Interviewer: A proline at the start of a helix marks this site on a YlxR domain-containing protein from Bacillota. The target sequence is: MKVKKIPQRSCIGCGTKKDKKDLIRIVRTPDGDIVLDRTGKKAGRGAYVCDDPSCIQKAFASKSLERAFDIPVSKECKDALLEELKKS

The binder is a nanobody, numbered sequentially along its chain, and it starts as: DVQLVESGGGLVQPGGSLRLSCVASGFRLGFYDMGWVRQAPGKGLEWVSEIAVFEGPSYADSVKGRFAISRDNAKNTLYLQMNRLKPEDTAVYYCARGEVRRGRFDYAGQGTQVTVSS

Modelled complex:
Amino acid sequence: MKVKKIPQRSCIGCGTKKDKKDLIRIVRTPDGDIVLDRTGKKAGRGAYVCDDPSCIQKAFASKSLERAFDIPVSKECKDALLEELKKS
Amino acid sequence: DVQLVESGGGLVQPGGSLRLSCVASGFRLGFYDMGWVRQAPGKGLEWVSEIAVFEGPSYADSVKGRFAISRDNAKNTLYLQMNRLKPEDTAVYYCARGEVRRGRFDYAGQGTQVTVSS
């Protein structure tokens, strides 16, 4: 039996599992920066969130980013991420 | 094009309730600070309420406890629930995008009239 497997990840905002290509990747780079990764090519540990303001707000209001990256995430960092998301 | 369209105003008796709606187009409402201002006849703009992306809702003292701001990101809509309305609440209510409390908003709608009268 042939099963076609598409890489999936869970949204850190709502927990919904989606194809990786349908989620926004946020990455902690080796230098410790937390940035958007629209290409999927940035080095570092990734966290994924729906392209949905409710999921973004939930992820940023909870400690989801901090848990995903195991470091503090400043308000300034979250503001910068939000500004990048608005540029879609 | 950015557009905000308010609705839900009308004539209501003192003590009554109304829910205002503001449908946004051209941007995703949930990514922005949003708020309500009002203009009573012959007066300037008065800040009513703001819902900030990270800080949540805030209210002018004159409406605190009576009004509740909220949004539904799926419908791209901002709401203002207005309870225990007073004649002093009579105004045109505008939905606005930006730092509404500080009067630093870049877009507002056409407004919806709320009249509170016996």
């Amino acid at each position: 039996m042939k099963v076609k497997k598409i890489p999936q990840r869970s949204c850190i905002g709502c927990g919904t599992k989606k194809d990786k290509k349908d989620l926004i990747r946020i990455v902690r780079t080796p230098d410790g920066d937390i940035v958007l990764d629209r290409t999927g090519k940035k080095a570092g540990r990734g966290a994924y969130v729906c392209d949905d303001p409710s999921c973004i707000q939930k992820a940023f209001a909870s400690k989801s980013l901090e848990r995903a990256f195991d470091i503090p995430v400043s308000k300034e960092c979250k503001d910068a991420l939000l500004e990048e998301l608005k540029k879609s | 094009d950015v557009q905000l369209v308010e609705s839900g105003g009308g004539l209501v008796q003192p003590g009554g309730s109304l829910r205002l709606s503001c449908v946004a187009s051209g941007f995703r409402l949930g990514f922005y600070d949003m708020g309500w201002v009002r203009q009573a006849p012959g007066k300037g703009l008065e800040w009513v309420s703001e819902i900030a992306v990270f800080e949540g809702p805030s209210y002018a003292d004159s409406v605190k406890g009576r009004f509740a701001i909220s949004r539904d990101n799926a419908k791209n809509t901002l709401y203002l629930q207005m309870n225990r309305l007073k004649p002093e609440d009579t105004a045109v209510y505008y939905c606005a995008r930006g730092e509404v409390r500080r009067g630093r908003f870049d877009y507002a709608g056409q407004g919806t009239q709320v009249t509170v009268s016996s």

How do they meet?

Designer: The structures and effects all come from computation, with nothing measured by experiment. Binder R28 lies against that proline, target P53, and forms a salt bridge with target D51. Binder F31, Y32, V53 and F54 cover a helical surface that includes target I56, F60, L82 and K86. Binder G30 and N73 supply hydrogen bonds. Each mutant is compared with the parent, the best design so far.

Interviewer: What happens with G to Q at position 30 and Y to D at position 32 of the binder?

Designer: The predicted effect is negative. In the parent, the G30 backbone hydrogen-bonds to target Q57 and Y32 rests against target K86. The mutant cannot be placed reliably, and neither edit can be singled out.

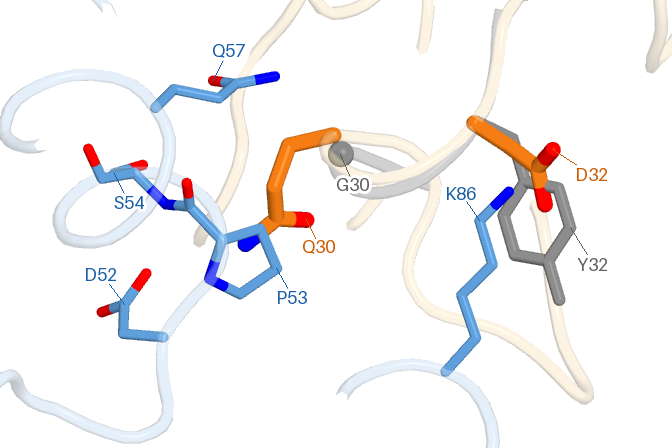
G to Q at position 30 and Y to D at position 32, overlaid on the parent's pose, with old side chains gray, new ones orange, and target residues including Q57 and K86 blue. Here and below, any dashes link polar atoms that lie close in one sampled model; the discussion ignores those that don't recur across predictions.

Interviewer: And R to N at position 28?

Designer: It scores below the parent. Arginine reaches both the side chain and backbone of target D51 while touching P53. Asparagine is short and neutral, so it probably cannot do the same, though its placement is uncertain.

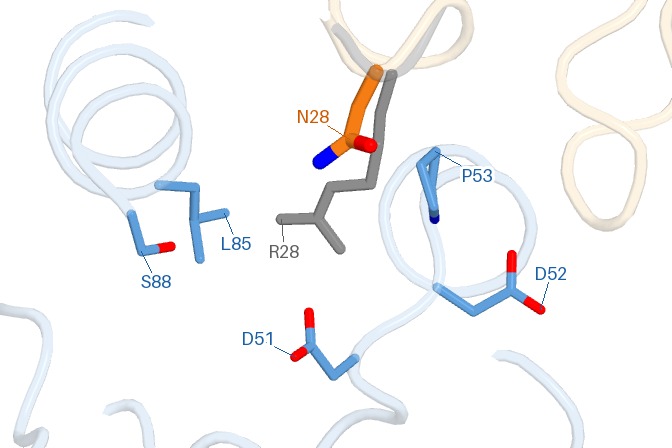
R to N at position 28, near target D51 and P53.

Interviewer: What about R to L at position 28?

Designer: This mutant is expected to be a weaker binder. No dependable binding geometry emerges. Leucine could offer target P53 a nonpolar surface, but it has nothing to replace arginine's charge pairing with target D51.

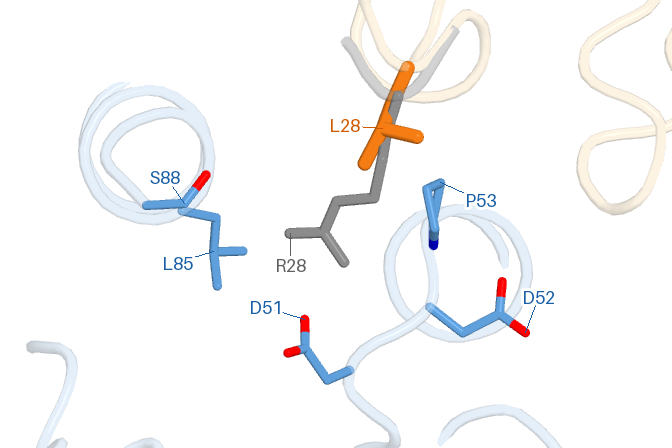
R to L at position 28, near target D51 and P53.

Interviewer: How does G to A at position 30 fare?

Designer: It scores below the parent. Glycine's backbone bonds to target Q57, whereas the mutant has no clear position on the target. Even a methyl group may crowd this spot or disfavor a loop shape that glycine allows.

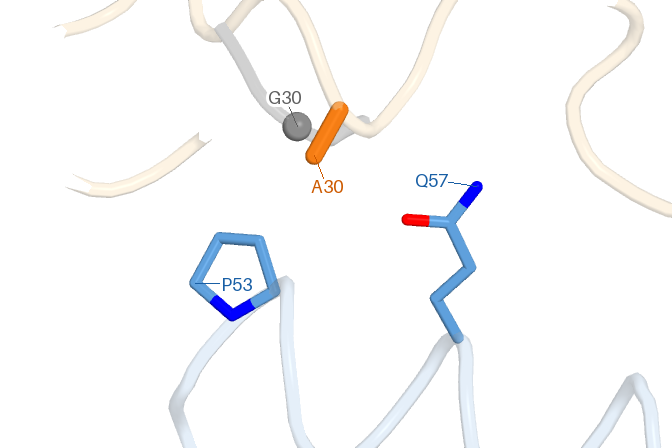
G to A at position 30, beside target P53 and Q57.

Interviewer: What does F to L at position 31 do?

Designer: The predicted effect is strongly positive, and this mutant becomes the parent. Leucine touches target P53, I56, L82 and K86, just as phenylalanine does, so the contacts alone don't explain the gain. A smaller, flexible hydrophobic side chain may settle between the helices more comfortably than a rigid ring.

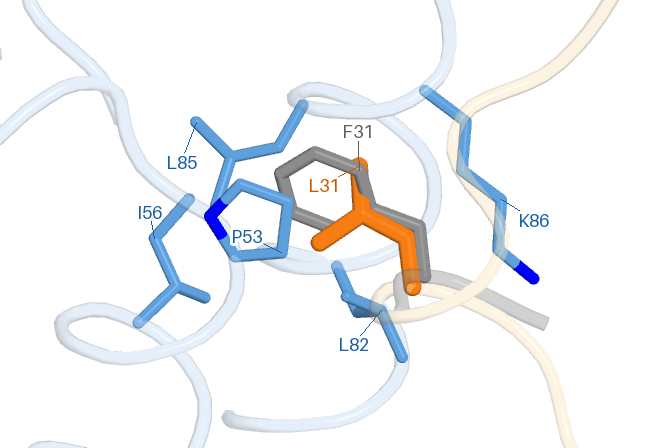
F to L at position 31, among target P53, I56, L82 and K86.

Interviewer: And F to N at position 54?

Designer: It scores far below the parent. Phenylalanine lies against target F60, K78, D79 and L82, and with asparagine the complex becomes uncertain. A small polar amide is probably a poor partner for the hydrophobic patch around target F60 and L82.

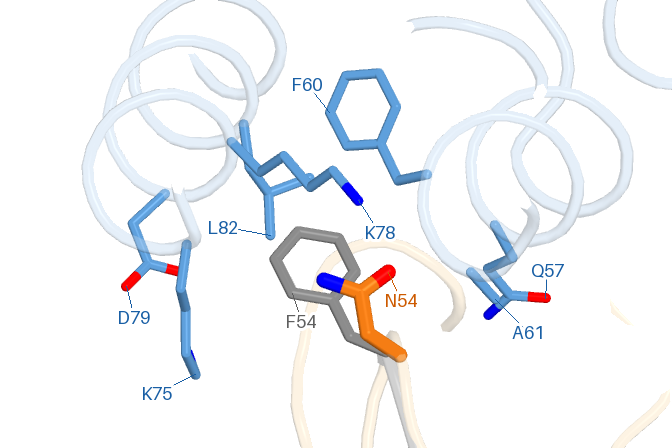
F to N at position 54, overlaid on the parent's pose near target F60, K78 and L82.

Interviewer: Suppose L to F at position 31 comes with F to M at position 54?

Designer: That is expected to be a much weaker binder. It has no reliable pose to compare with L31 against target I56 or F54 against target F60. Undoing the favorable leucine edit probably contributes, so methionine's own effect is unknown.

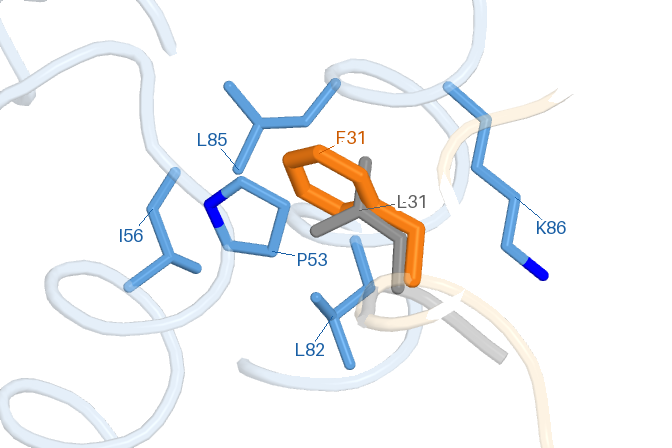
L to F at position 31, among target P53, I56, L82 and K86.

Interviewer: What comes of R to Q at position 28?

Designer: The predicted effect is strongly negative. Glutamine keeps the contact with target P53 but loses the salt bridge to target D51. This suggests that touching the proline is not enough without the positive charge.

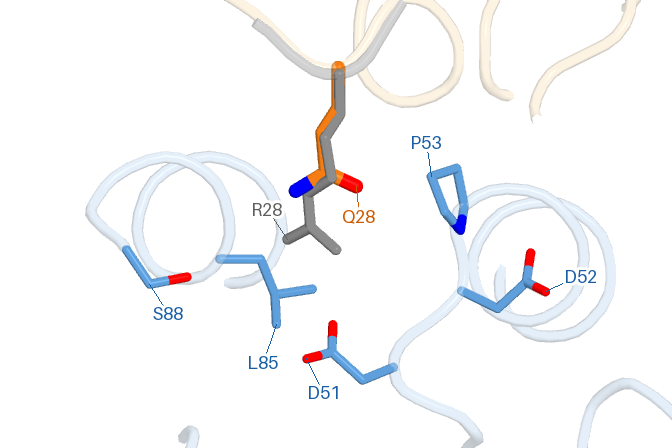
R to Q at position 28, near target D51 and P53.

Interviewer: How about A to K at position 52 with R to K at position 104?

Designer: This mutant scores above the parent, and both edits are carried forward. Neither position makes a lasting contact with the target, before or after. The contacts therefore don't explain the gain, and it cannot be assigned to either edit.

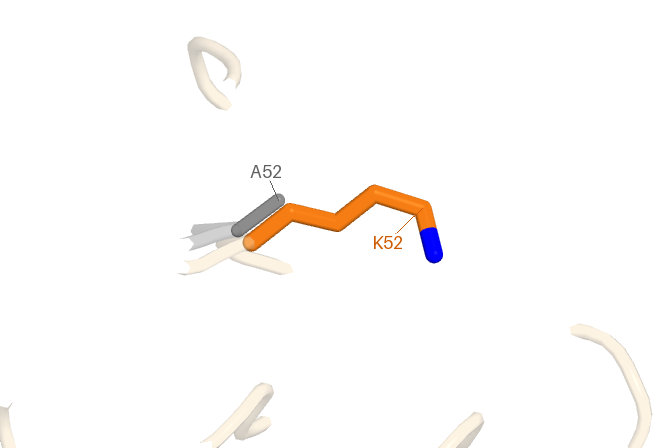
A to K at position 52, with no target residue close enough to draw.

Interviewer: And G to N at position 30 with L to I at position 31?

Designer: The pair scores far below the parent. G30 bonds to target Q57 and L31 nestles against target P53, I56, L82 and K86, but the mutant finds no convincing fit. Losing glycine's flexibility or adding isoleucine's branch near the backbone could each disturb the loop.

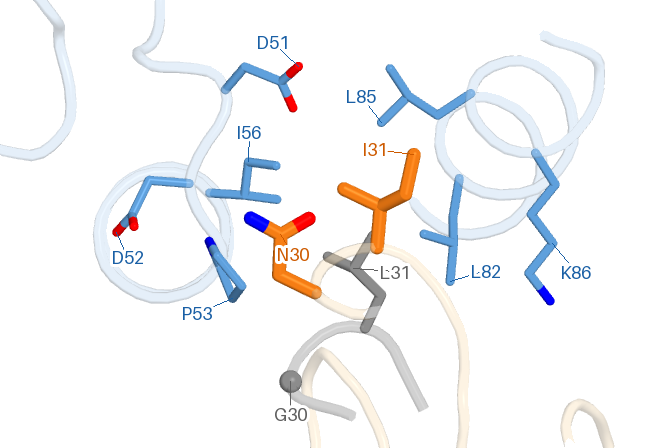
G to N at position 30 and L to I at position 31, near target P53, I56 and K86.

Interviewer: What follows from L to N at position 31 and Y to D at position 32?

Designer: A much weaker binder is expected. Leucine's hydrophobic contacts and tyrosine's contact with target K86 give way to an unresolved interface. Aspartate might seem a natural partner for lysine, but together these edits remove nonpolar surface that the site probably needs.

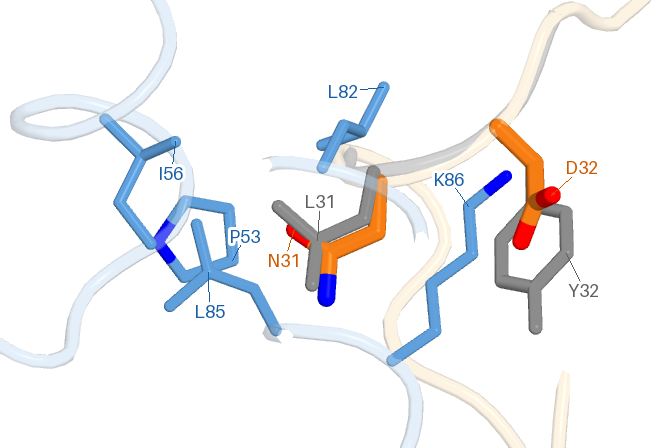
L to N at position 31 and Y to D at position 32, overlaid on the parent's pose near target I56, L82 and K86.

Interviewer: What about G to N at position 30 with V to Y at position 53?

Designer: The predicted effect is strongly negative. In the parent, G30 bonds to target Q57 and V53 touches target L82, while the mutant's placement is doubtful. Both edits add bulk and may cause crowding, but their effects can't be separated.

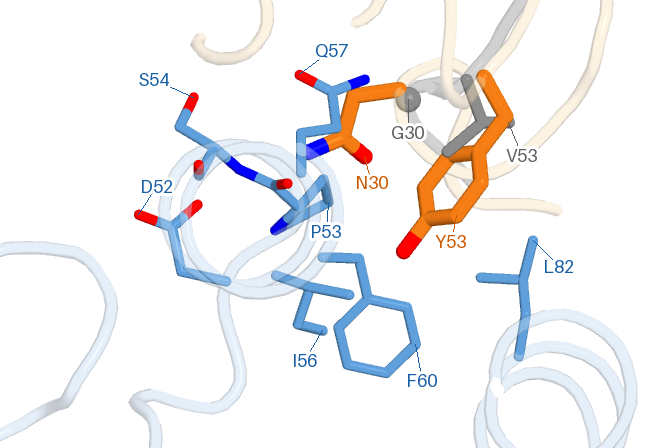
G to N at position 30 and V to Y at position 53, overlaid on the parent's pose near target Q57, F60 and L82.

Interviewer: And R to D at position 28?

Designer: It scores far below the parent. Aspartate still touches target P53, but the salt bridge to target D51 goes, as does a hydrogen bond that arginine makes in this parent to the backbone of target L85. Binder L31 gains a backbone hydrogen bond to target K86, which doesn't compensate. Facing D51 with another negative charge plausibly adds repulsion.

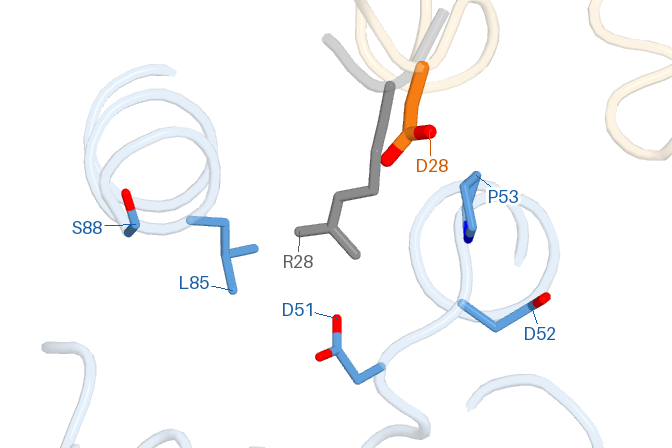
R to D at position 28, near target D51, P53 and L85.

Interviewer: How does F to I at position 54 fare?

Designer: It is expected to be a stronger binder and becomes the parent. Isoleucine keeps the contacts with target F60, K78 and L82. Elsewhere, binder E55 comes to rest against target K75, and binder L31 loses touch with target L82. The patch apparently needs no aromatic ring, and a smaller hydrophobic side chain may let the loop sit differently.

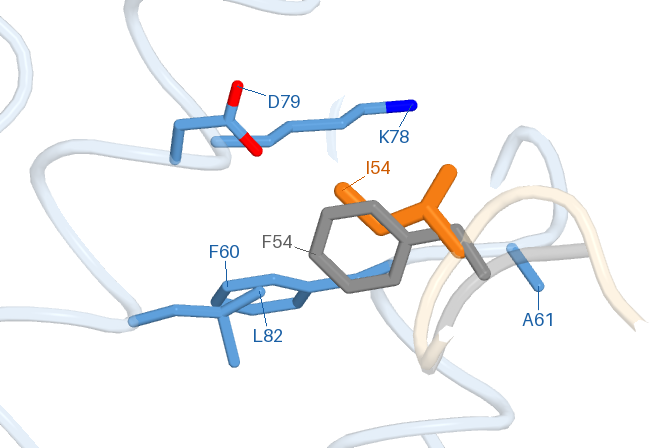
F to I at position 54, beside target F60, K78 and L82.

Interviewer: What does G to I at position 30 do?

Designer: The predicted effect is strongly negative. Glycine only grazes target P53 in this parent, while isoleucine presses against target P53 and Q57, and binder L31 gains a backbone hydrogen bond to target K86. However, binder R28 loses its salt bridge to target D51, and binder N73 leaves target P53. The added bulk seems to displace more valuable contacts.

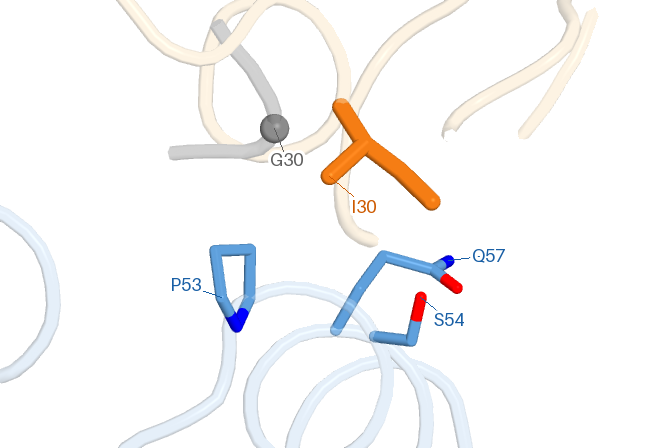
G to I at position 30, beside target P53, S54 and Q57.

Interviewer: And L to T at position 31?

Designer: This is expected to be a much weaker binder. Leucine meets target P53, I56 and K86, and with threonine no trustworthy arrangement appears. Threonine is probably too short and polar to fill that space.

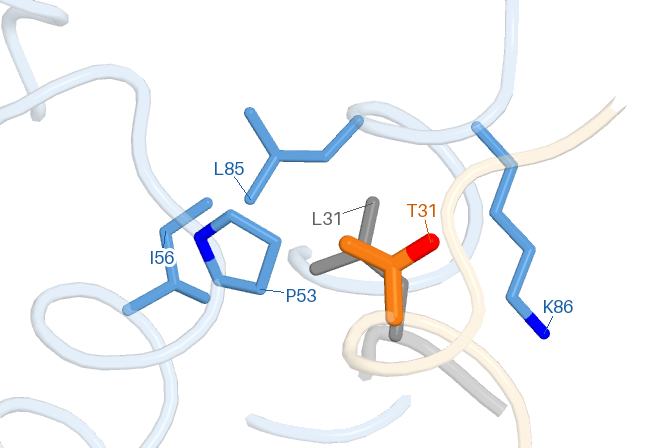
L to T at position 31, among target P53, I56 and K86.

Interviewer: What happens with L to Y at position 31 and Y to M at position 32?

Designer: The mutant scores far below the parent. Y31 keeps leucine's partners, extends to target D52 and L85, and hydrogen-bonds to target D51 and the D52 backbone. M32 still touches target K86. Binder R28 trades target P53 for contacts with target L85 and K86, binder E55 leaves target K75, and binder N73 loses its hydrogen bond to target S54. The new contacts may come at the cost of the overall fit, though neither edit is isolated.

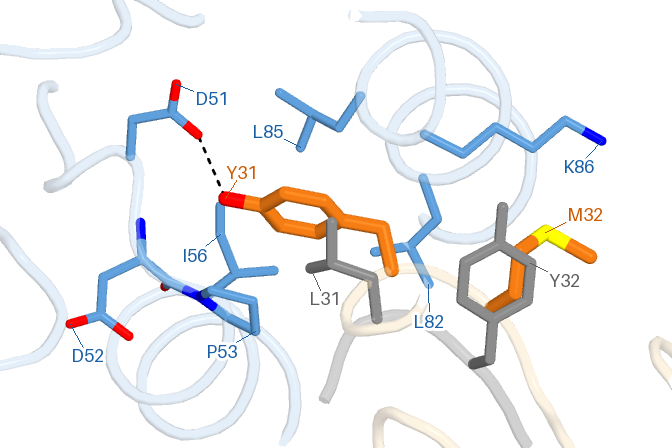
L to Y at position 31 and Y to M at position 32, near target D51, D52, P53 and K86.

Interviewer: What about R to S at position 28?

Designer: The predicted effect is strongly negative. The salt bridge to target D51 disappears, and serine hardly reaches target P53. It seems to lack both the charge and the length this position calls for.

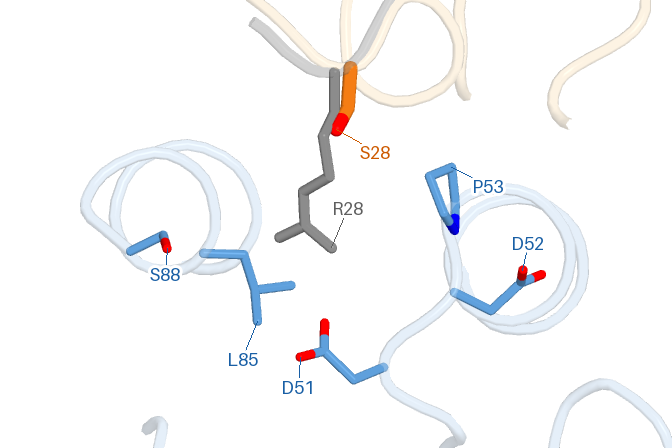
R to S at position 28, near target D51 and P53.

Interviewer: And R to S at position 28 together with M to T at position 34?

Designer: That also scores far below the parent. Serine touches target P53 but again makes no salt bridge, and position 34 has no consistent target contact either way. Binder L31 gains a backbone hydrogen bond to target K86 and binder R71 meets target Q57, while binder N73 leaves target P53. Since serine alone is so costly, the missing arginine is the likeliest cause.

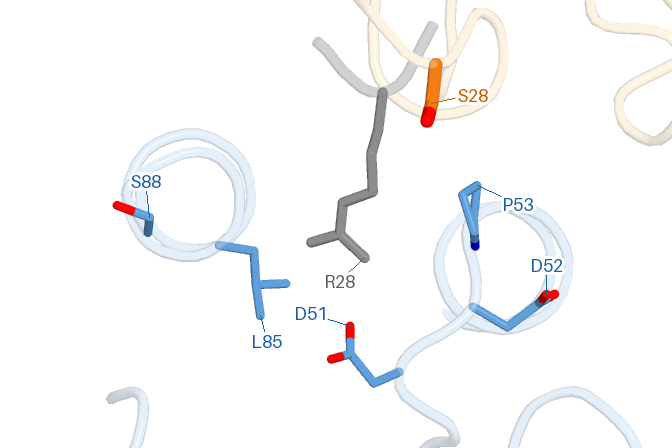
R to S at position 28 in the double mutant, near target D51 and P53.

Interviewer: Which design is best overall?

Designer: It carries F to L at position 31, A to K at position 52, F to I at position 54 and R to K at position 104. It scores far above the starting design, and its interface is predicted with confidence. Its sequence is: DVQLVESGGGLVQPGGSLRLSCVASGFRLGLYDMGWVRQAPGKGLEWVSEIKVIEGPSYADSVKGRFAISRDNAKNTLYLQMNRLKPEDTAVYYCARGEVRRGKFDYAGQGTQVTVSS

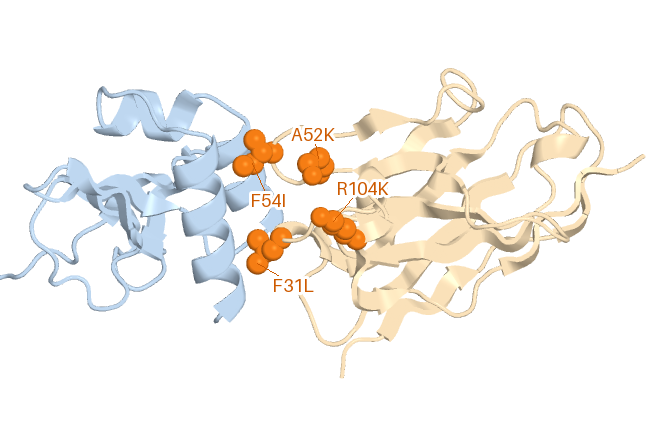
The whole final complex, with the target pale blue, the binder pale orange, and side chains that differ from the start as orange spheres.

Interviewer: So what does this target want from a binder?

Designer: The predictions favor medium-sized aliphatic side chains against its helices: leucine at binder position 31 for target P53, I56 and K86, and isoleucine at position 54 for target F60, K78 and L82. They also favor arginine at position 28, long enough to lie along target P53 and pair with D51, and glycine at position 30.

Around these, binder Y32 covers target K86, and V53 touches target Q57 and L82. Binder E55 forms a salt bridge with target K75, and N73 meets target P53 and hydrogen-bonds to target S54. No single edit tests those supporting positions.

The predictions disfavor neutral or acidic replacements at position 28, added bulk at 30, and small polar side chains at 31 or 54. They also warn against gaining contacts at the expense of those that already hold the loops against the target.